Client: The target is a DUF910 domain-containing protein from Bacillales: MKTLFEVKQLLKQYGAFIYTRDLDADMQLMQMEMEELHRLGLIERGEFQQAMLVLKREQRAAKMGERAND
The starting antibody Fv is: VH: QVQLKQSGAELMKPGASVKISCKATGYTFYDKYIEWVKQRPGHGLEWIGEIDTGKGDTNYNEKFKGKATLTADTSSNTAYMQLSSLTSEDSAVYYCARGGIIVSILLGIYDTGFWGQGTSVTVSS VL: DIQLTQSPASLSASVGETVTITCRASGNIEDDLAWYQQKQGKSPQLLVYNADFLEDGVPSRFSGSGSGTQYSLKINSLQPEDFGNYYCQHLYTLPYTFGGGTKLELK

Modelled complex:
Amino acid sequence: MKTLFEVKQLLKQYGAFIYTRDLDADMQLMQMEMEELHRLGLIERGEFQQAMLVLKREQRAAKMGERAND
Amino acid sequence: QVQLKQSGAELMKPGASVKISCKATGYTFYDKYIEWVKQRPGHGLEWIGEIDTGKGDTNYNEKFKGKATLTADTSSNTAYMQLSSLTSEDSAVYYCARGGIIVSILLGIYDTGFWGQGTSVTVSS
Amino acid sequence: DIQLTQSPASLSASVGETVTITCRASGNIEDDLAWYQQKQGKSPQLLVYNADFLEDGVPSRFSGSGSGTQYSLKINSLQPEDFGNYYCQHLYTLPYTFGGGTKLELK
């Protein structure tokens, strides 16, 4: 799992869709959702860690005002 | 329950300016942007722009820069759109809509947004 | 800017038929597509979000599909209340443009 789209597809499998039009807030909400899925045992540790790395990377890019190759 | 109530119809002269209001009532978990949409007969829907009602940040469709100005008053939960230098091409129904979608069973949230009822602006020729 | 090409521009169909409306994006929009129904004199109403999530209260005869640049709205077993205008909108990058619309007329 390497892209924000893939993280969104994982969330979609569990019926979650988050789009507030604030990219930083969206990344935070998606991280909260991922944490709950992992806490409930619905996703395994490896998949959870990969998704969180993607979300934190995207959140850092949003705060710096850069969206690579938009 | 969230509702968006827009100001009433406007009959305007060419060259004038008009300011349309969009008042939000109710509660949502996350309510970030009010967006504005234009609809002329035969031209479908056109996205004008959006405003973050908390921070005041705006994003405009380039087509509407210089025509539309978006503002908000957080104390009254009201967004505004001002149209300047009106022409007959500005005659349309204008909608506000509350953007953003949060659907999460785990967070107990279902918010898919809302549309105002529309404001008709007619510019006499 | 991403442009949406919606087709057909108008469509006539009988009650009970199945119809499909298409929306093609000029670039990949990663499923960030919504479908709206608008009846005469009313505000647009959300039918589908994120390409294939059905809004609460929308009859199951409506379905969205597609990926990348190609998306569709399908209405099975058309009912009289389904006539009106249909629009797609992408929510991928600014500006969030709409398709040109499809007028669905019964009969």
How does it sit?

Consultant: All structures and binding outcomes here are computed, not measured. H: and L: mark the binder's heavy and light chains, each numbered sequentially; target residues have no prefix.

CDR-H3 pairs with a target strand, backbone to backbone, through H:I101 with Y19 and H:V103 with F17. Further along, H:L106 rests on a helix. H:E35 and H:E50 form salt bridges with R21, while the light chain covers F5, K12, F17 and Y19.

Client: Could H:Y33Q + L:N50W give the binder a tighter hold?

Consultant: No, a looser hold is predicted, so the starting design remains the incumbent. L:W50 adds contacts with F5 and K8, and H:Q33 still lies against R21. However, D22 loses H:Y30 and H:K32 as partners, pairing with H:K55 instead. That rearrangement may outweigh the added packing, though neither replacement is isolated.

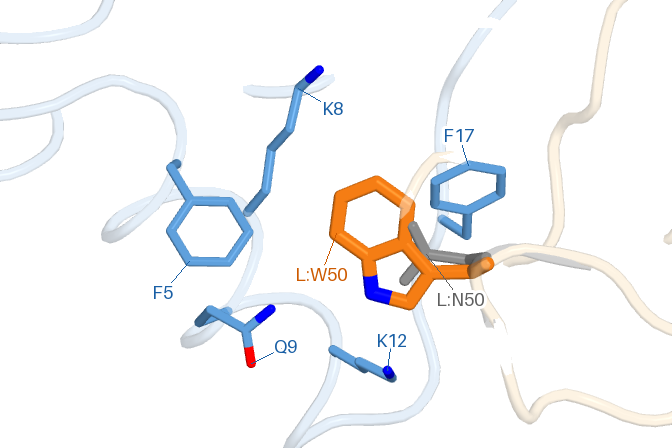
L:N50W beside target F5, K8, K12 and F17, with the old side chain gray, the new one orange and target residues blue. Throughout, dashed lines are the polar contacts of just the one model drawn; the text follows the consensus of the predictions, so the two can differ.

Client: Is H:L106F better, worse or the same as the incumbent?

Consultant: Better in the prediction, and it is kept. This CDR-H3 leucine lies against E33, E36 and L37; phenylalanine meets M32 and E36 and hydrogen-bonds to E33 through its backbone. Neighboring H:I105 gains its own backbone bond to E33 and touches Y14. The benefit may come from how the loop settles against the helix.

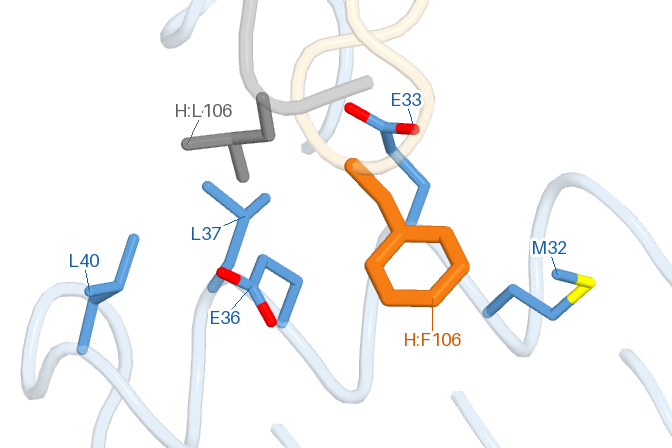
H:L106F beside target M32, E33, E36 and L37.

Client: What is the expected effect of H:I101L + L:D32Q + L:T93S?

Consultant: It is expected to diminish binding greatly, and is dropped. In the incumbent, H:I101 pairs with Y19 and presses on F17, whereas L:D32 only grazes F17 and L:T93 has no stable contact. Losing a strand-favoring, beta-branched isoleucine could matter, but the candidate has no reliable pose to explain the result.

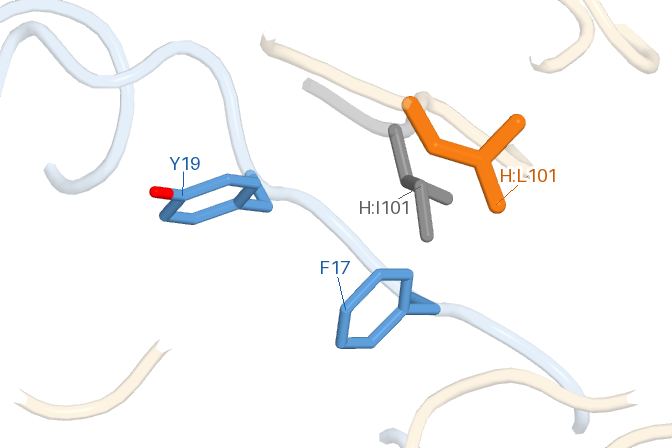
H:I101L beside target F17 and Y19.

Client: Could L:D32N + L:Y96W tighten the hold?

Consultant: No, the modelled hold is far looser, and the incumbent stays. In CDR-L3, tryptophan retains contact with R21 but lacks the tyrosine hydroxyl, and the hydrogen bond to Y19 goes. L:N32 brushes K8 instead of F17. Bonds from L:N50 to K12 and L:L91 to Y19 also vanish, suggesting a wider disturbance from the pair.

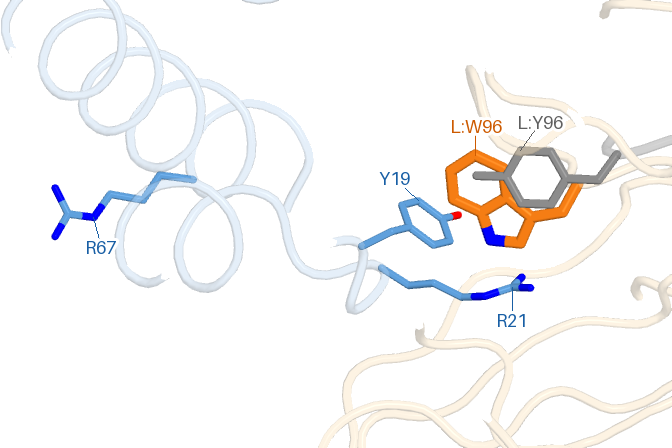
L:Y96W beside target Y19, R21 and R67.

Client: How does H:K32R + H:S104T + L:E30R compare with the incumbent?

Consultant: Far worse for predicted binding, so it is set aside. Beforehand, H:S104 hydrogen-bonds to E33, L:E30 leans on F5 and H:K32 skims T20. Crowding near E33 or the charge reversal in CDR-L1 might hurt, but the candidate cannot be placed with confidence.

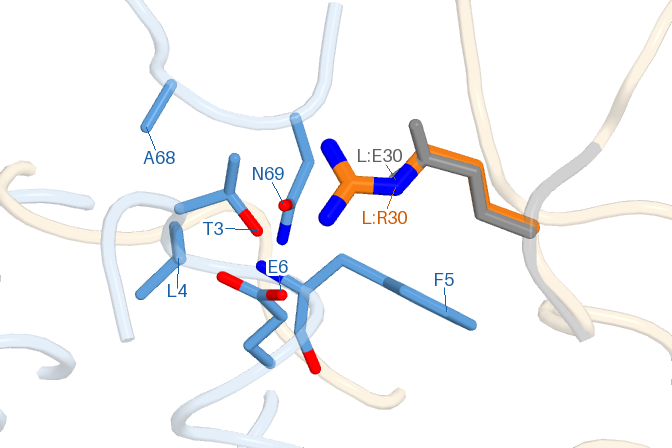
L:E30R laid onto the earlier design's pose, near target L4, F5 and E6.

Client: What should I expect from H:I101A + H:V103I + H:F106L?

Consultant: Binding is expected to fall sharply, and none is kept. These CDR-H3 positions supply both the strand pairing with F17 and Y19 and contact with the helix. Alanine offers F17 less surface and favors strands less than isoleucine, but without a dependable pose the cause remains uncertain.

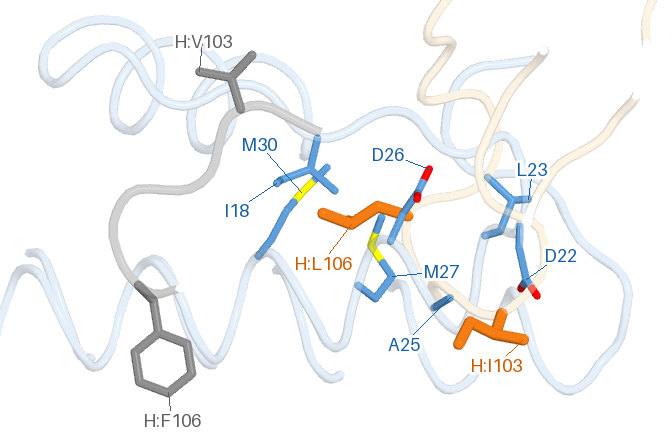
H:F106L and H:V103I laid onto the earlier design's pose, near target I18, L23, D26 and M30.

Client: Could H:E35D + L:E55D + L:Y96W give a tighter hold?

Consultant: Yes, a tighter hold is predicted, and all three carry forward. The shorter H:D35 in CDR-H1 keeps the salt bridge to R21 while giving up packing against it. L:W96 touches R21 without bonding to Y19, L:D55 stays off the target, and L:N50 gains packing with K12. Since L:Y96W also appears in a much poorer candidate, its value probably depends on its companions; perhaps the shorter acid leaves room for the larger ring.

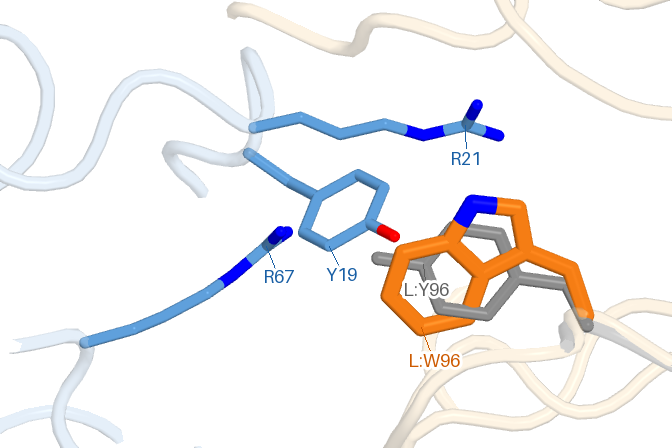
L:Y96W with target Y19, R21 and R67.

Client: Is H:K32T + L:D52E better, worse or the same?

Consultant: Far worse as modelled, so the incumbent stands. Two salt bridges disappear: H:K32 with D22 and L:D52 with K12. H:T32 bonds to the T20 backbone and H:K55 picks up D22, but L:E52 finds no lasting partner. Keeping the charge may not suffice when an extra methylene moves it.

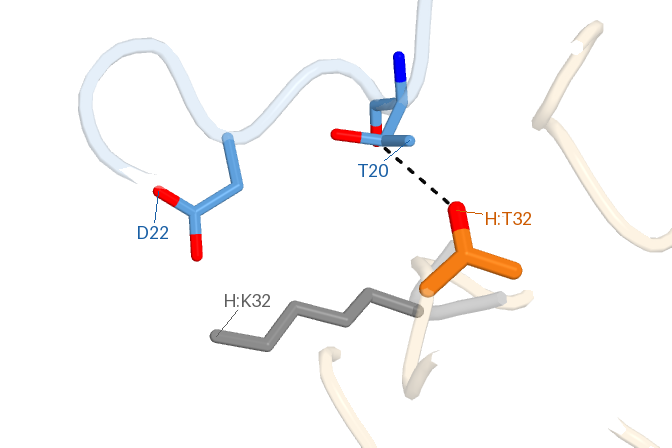
H:K32T beside target T20 and D22.

Client: What is the expected effect of H:D35E + H:G99M + H:F106L?

Consultant: It is expected to diminish binding, and is dropped. H:E35 only brushes R21, losing the salt bridge, and H:M99 gains no real contact for its bulk. H:L106 still meets the helix, but both it and H:I105 lose their backbone bonds to E33. Either site could account for the decline.

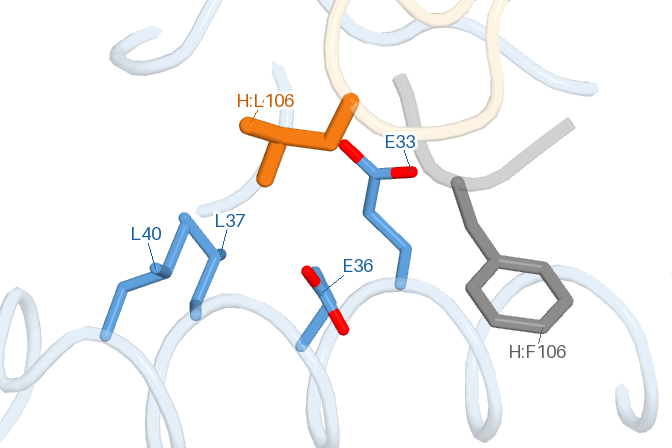
H:F106L near target E33, E36, L37 and L40, with the old binder laid onto the new pose.

Client: Could H:Y30W + H:D35E + L:Y49F strengthen the hold?

Consultant: No, the predicted hold stays similar, and the incumbent remains. H:W30 touches T20 where tyrosine touches L29. Framework residue L:F49 covers F17 without needing a hydroxyl. H:E35 keeps the R21 salt bridge this time, suggesting that either acid can serve, even alongside L:W96.

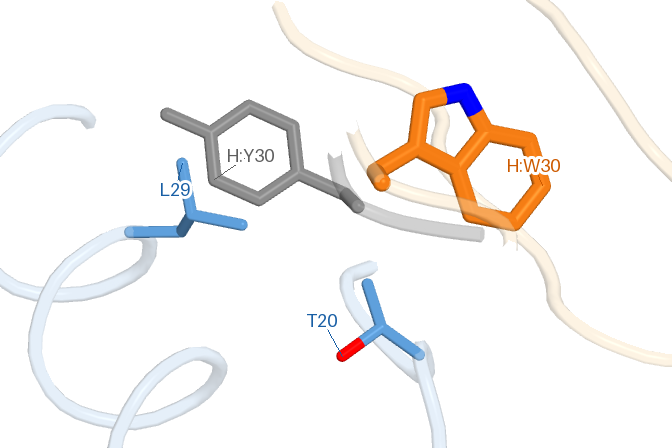
H:Y30W beside target T20 and L29.

Client: Where does H:K32Y + H:E50D + H:S104R stand against the incumbent?

Consultant: Its computed binding is far worse, and it is discarded. The replacements remove the charge facing D22, shorten an acid bridging to R21, and put a long arginine where serine bonds to E33. Each could be costly, but no trustworthy pose emerges to distinguish them.

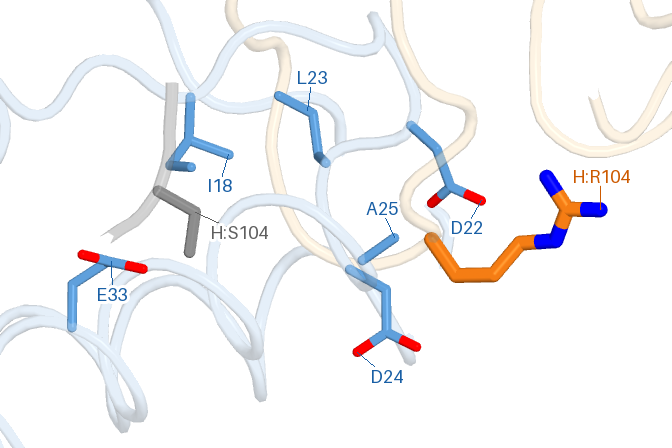
H:S104R laid onto the earlier design's pose, near target I18, D22, D24 and E33.

Client: What effect is expected from H:F29E + H:G54E + H:I105P?

Consultant: It is expected to enhance binding, and becomes the incumbent. Neither glutamate position contacts the target consistently, before or after. H:P105 trades isoleucine's Y14 contact and E33 backbone bond for a seat on G15 and A16, while H:F106 gains Y14, L37 and L40. The H:K32 bridge to D22 and H:S104 bond to E33 are lost. Proline restricts the backbone and may reshape the loop favorably, though its contribution is not isolated.

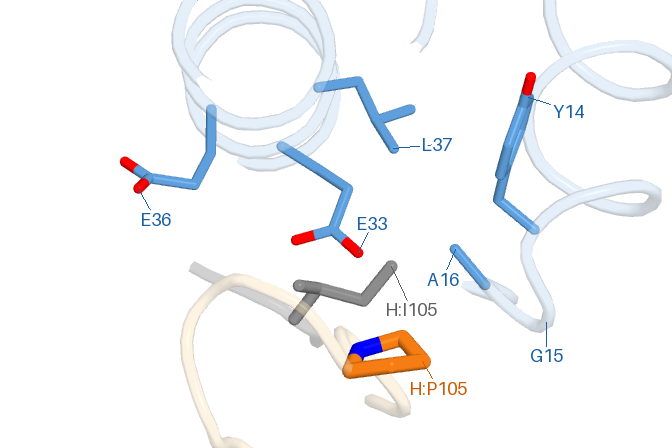
H:I105P beside target Y14, G15, A16 and E33.

Client: Could H:D31N + L:N50Y give a tighter hold?

Consultant: Yes, the modelled hold is tighter, and both are kept. In CDR-L2, L:Y50 preserves asparagine's contacts with K12 and F17 and adds a hydrogen bond to the K8 backbone. H:N31 loses a faint touch on T20. Elsewhere, H:K55 bridges to D22 and the H:G99 backbone bonds to R21. Tyrosine's far-reaching hydroxyl plausibly contributes, but the gain belongs to the pair.

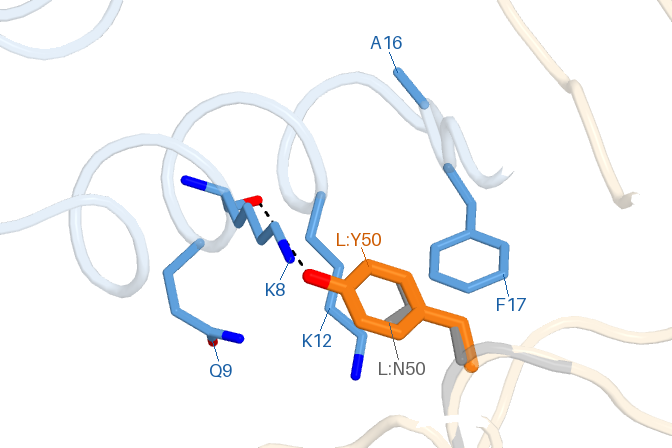
L:N50Y beside target K8, K12 and F17.

Client: Is H:I101S + L:Y50F better, worse or the same?

Consultant: Worse by prediction, so neither is adopted. L:F50 still rests on K12 and F17, but the hydrogen bonds to K8 and K12 go. H:S101 retains its Y19 pairing and F17 contact. This fits a useful role for the tyrosine hydroxyl, although the smaller, polar serine may also cost something.

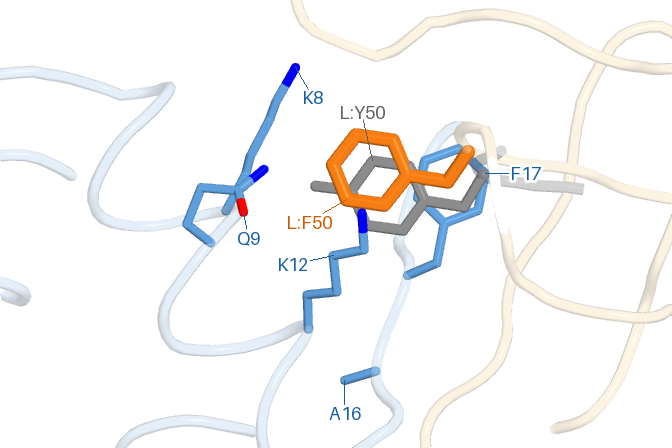
L:Y50F beside target K8, K12 and F17.

Client: What should H:I102L + L:E30Q do to binding?

Consultant: It is expected to have little effect, and the incumbent stays. H:L102 extends from T20 to reach I18 and L29 too, with no evident net benefit. L:Q30 lies on F5 as glutamate does, so that contact seems not to need a charge.

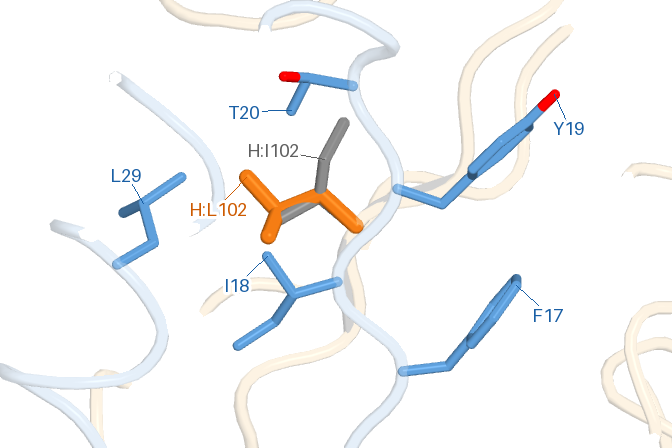
H:I102L beside target I18, T20 and L29.

Client: Could H:F106G tighten the hold?

Consultant: No, the predicted hold stays similar, so H:F106 remains. Glycine gives up packing with Y14, E33, L37, L40 and L42, yet keeps the backbone bond to E33. Meanwhile H:S104 regains its E33 bond and L:D32 bridges to K8. These may compensate, or the loop's backbone may matter more than the ring once H:P105 is present.

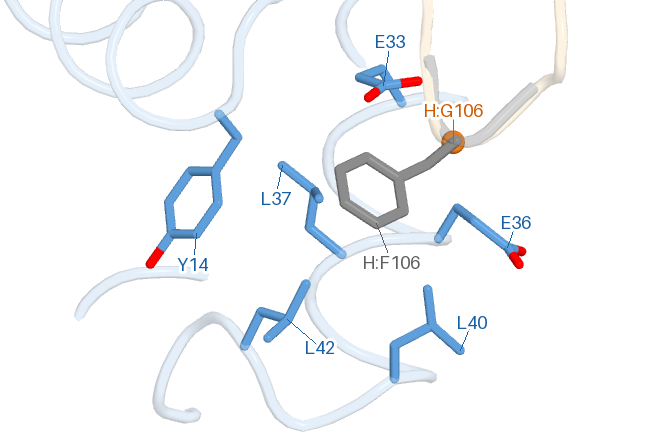
H:F106G beside target Y14, E33, L37, L40 and L42.

Client: Which design is best overall?

Consultant: The incumbent, carrying H:F29E + H:D31N + H:E35D + H:G54E + H:I105P + H:L106F + L:N50Y + L:E55D + L:Y96W. It is predicted to bind far better than the start, with a confidently modelled interface.
Its sequence is: VH: QVQLKQSGAELMKPGASVKISCKATGYTEYNKYIDWVKQRPGHGLEWIGEIDTEKGDTNYNEKFKGKATLTADTSSNTAYMQLSSLTSEDSAVYYCARGGIIVSPFLGIYDTGFWGQGTSVTVSS VL: DIQLTQSPASLSASVGETVTITCRASGNIEDDLAWYQQKQGKSPQLLVYYADFLDDGVPSRFSGSGSGTQYSLKINSLQPEDFGNYYCQHLYTLPWTFGGGTKLELK

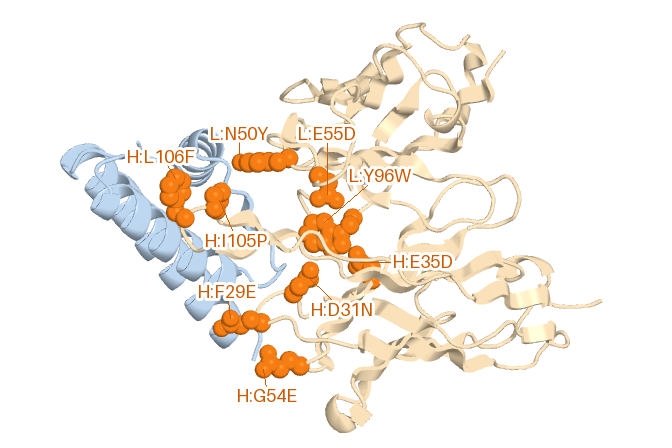
The whole final complex, with the target pale blue, the binder pale orange and side chains that differ from the start as orange spheres.

Client: What does this target want from a binder?

Consultant: The predictions favor a CDR-H3 that pairs with the target strand at F17 and Y19 through beta-branched H:I101 and H:V103. Beyond it, they favor H:P105 against G15 and A16, with backbone bonds to E33. H:F106 covers a hydrophobic patch, although glycine does about as well in that setting.

Around R21, they favor acids at H:35 and H:50, flanked by aromatic H:Y33 and L:W96. F17 suits the rings of L:Y49, L:Y50 and L:F53, with L:Y50 also bonding to the K8 backbone. K12 suits the short acid L:D52, and D22 a nearby lysine.

They disfavor candidates that replace H:I101, enlarge H:S104, lengthen L:D52 or remove the L:Y50 hydroxyl, though each warning comes from combined replacements. Extra packing alone is a poor guide, so preserve the backbone pairing and well-placed charges first.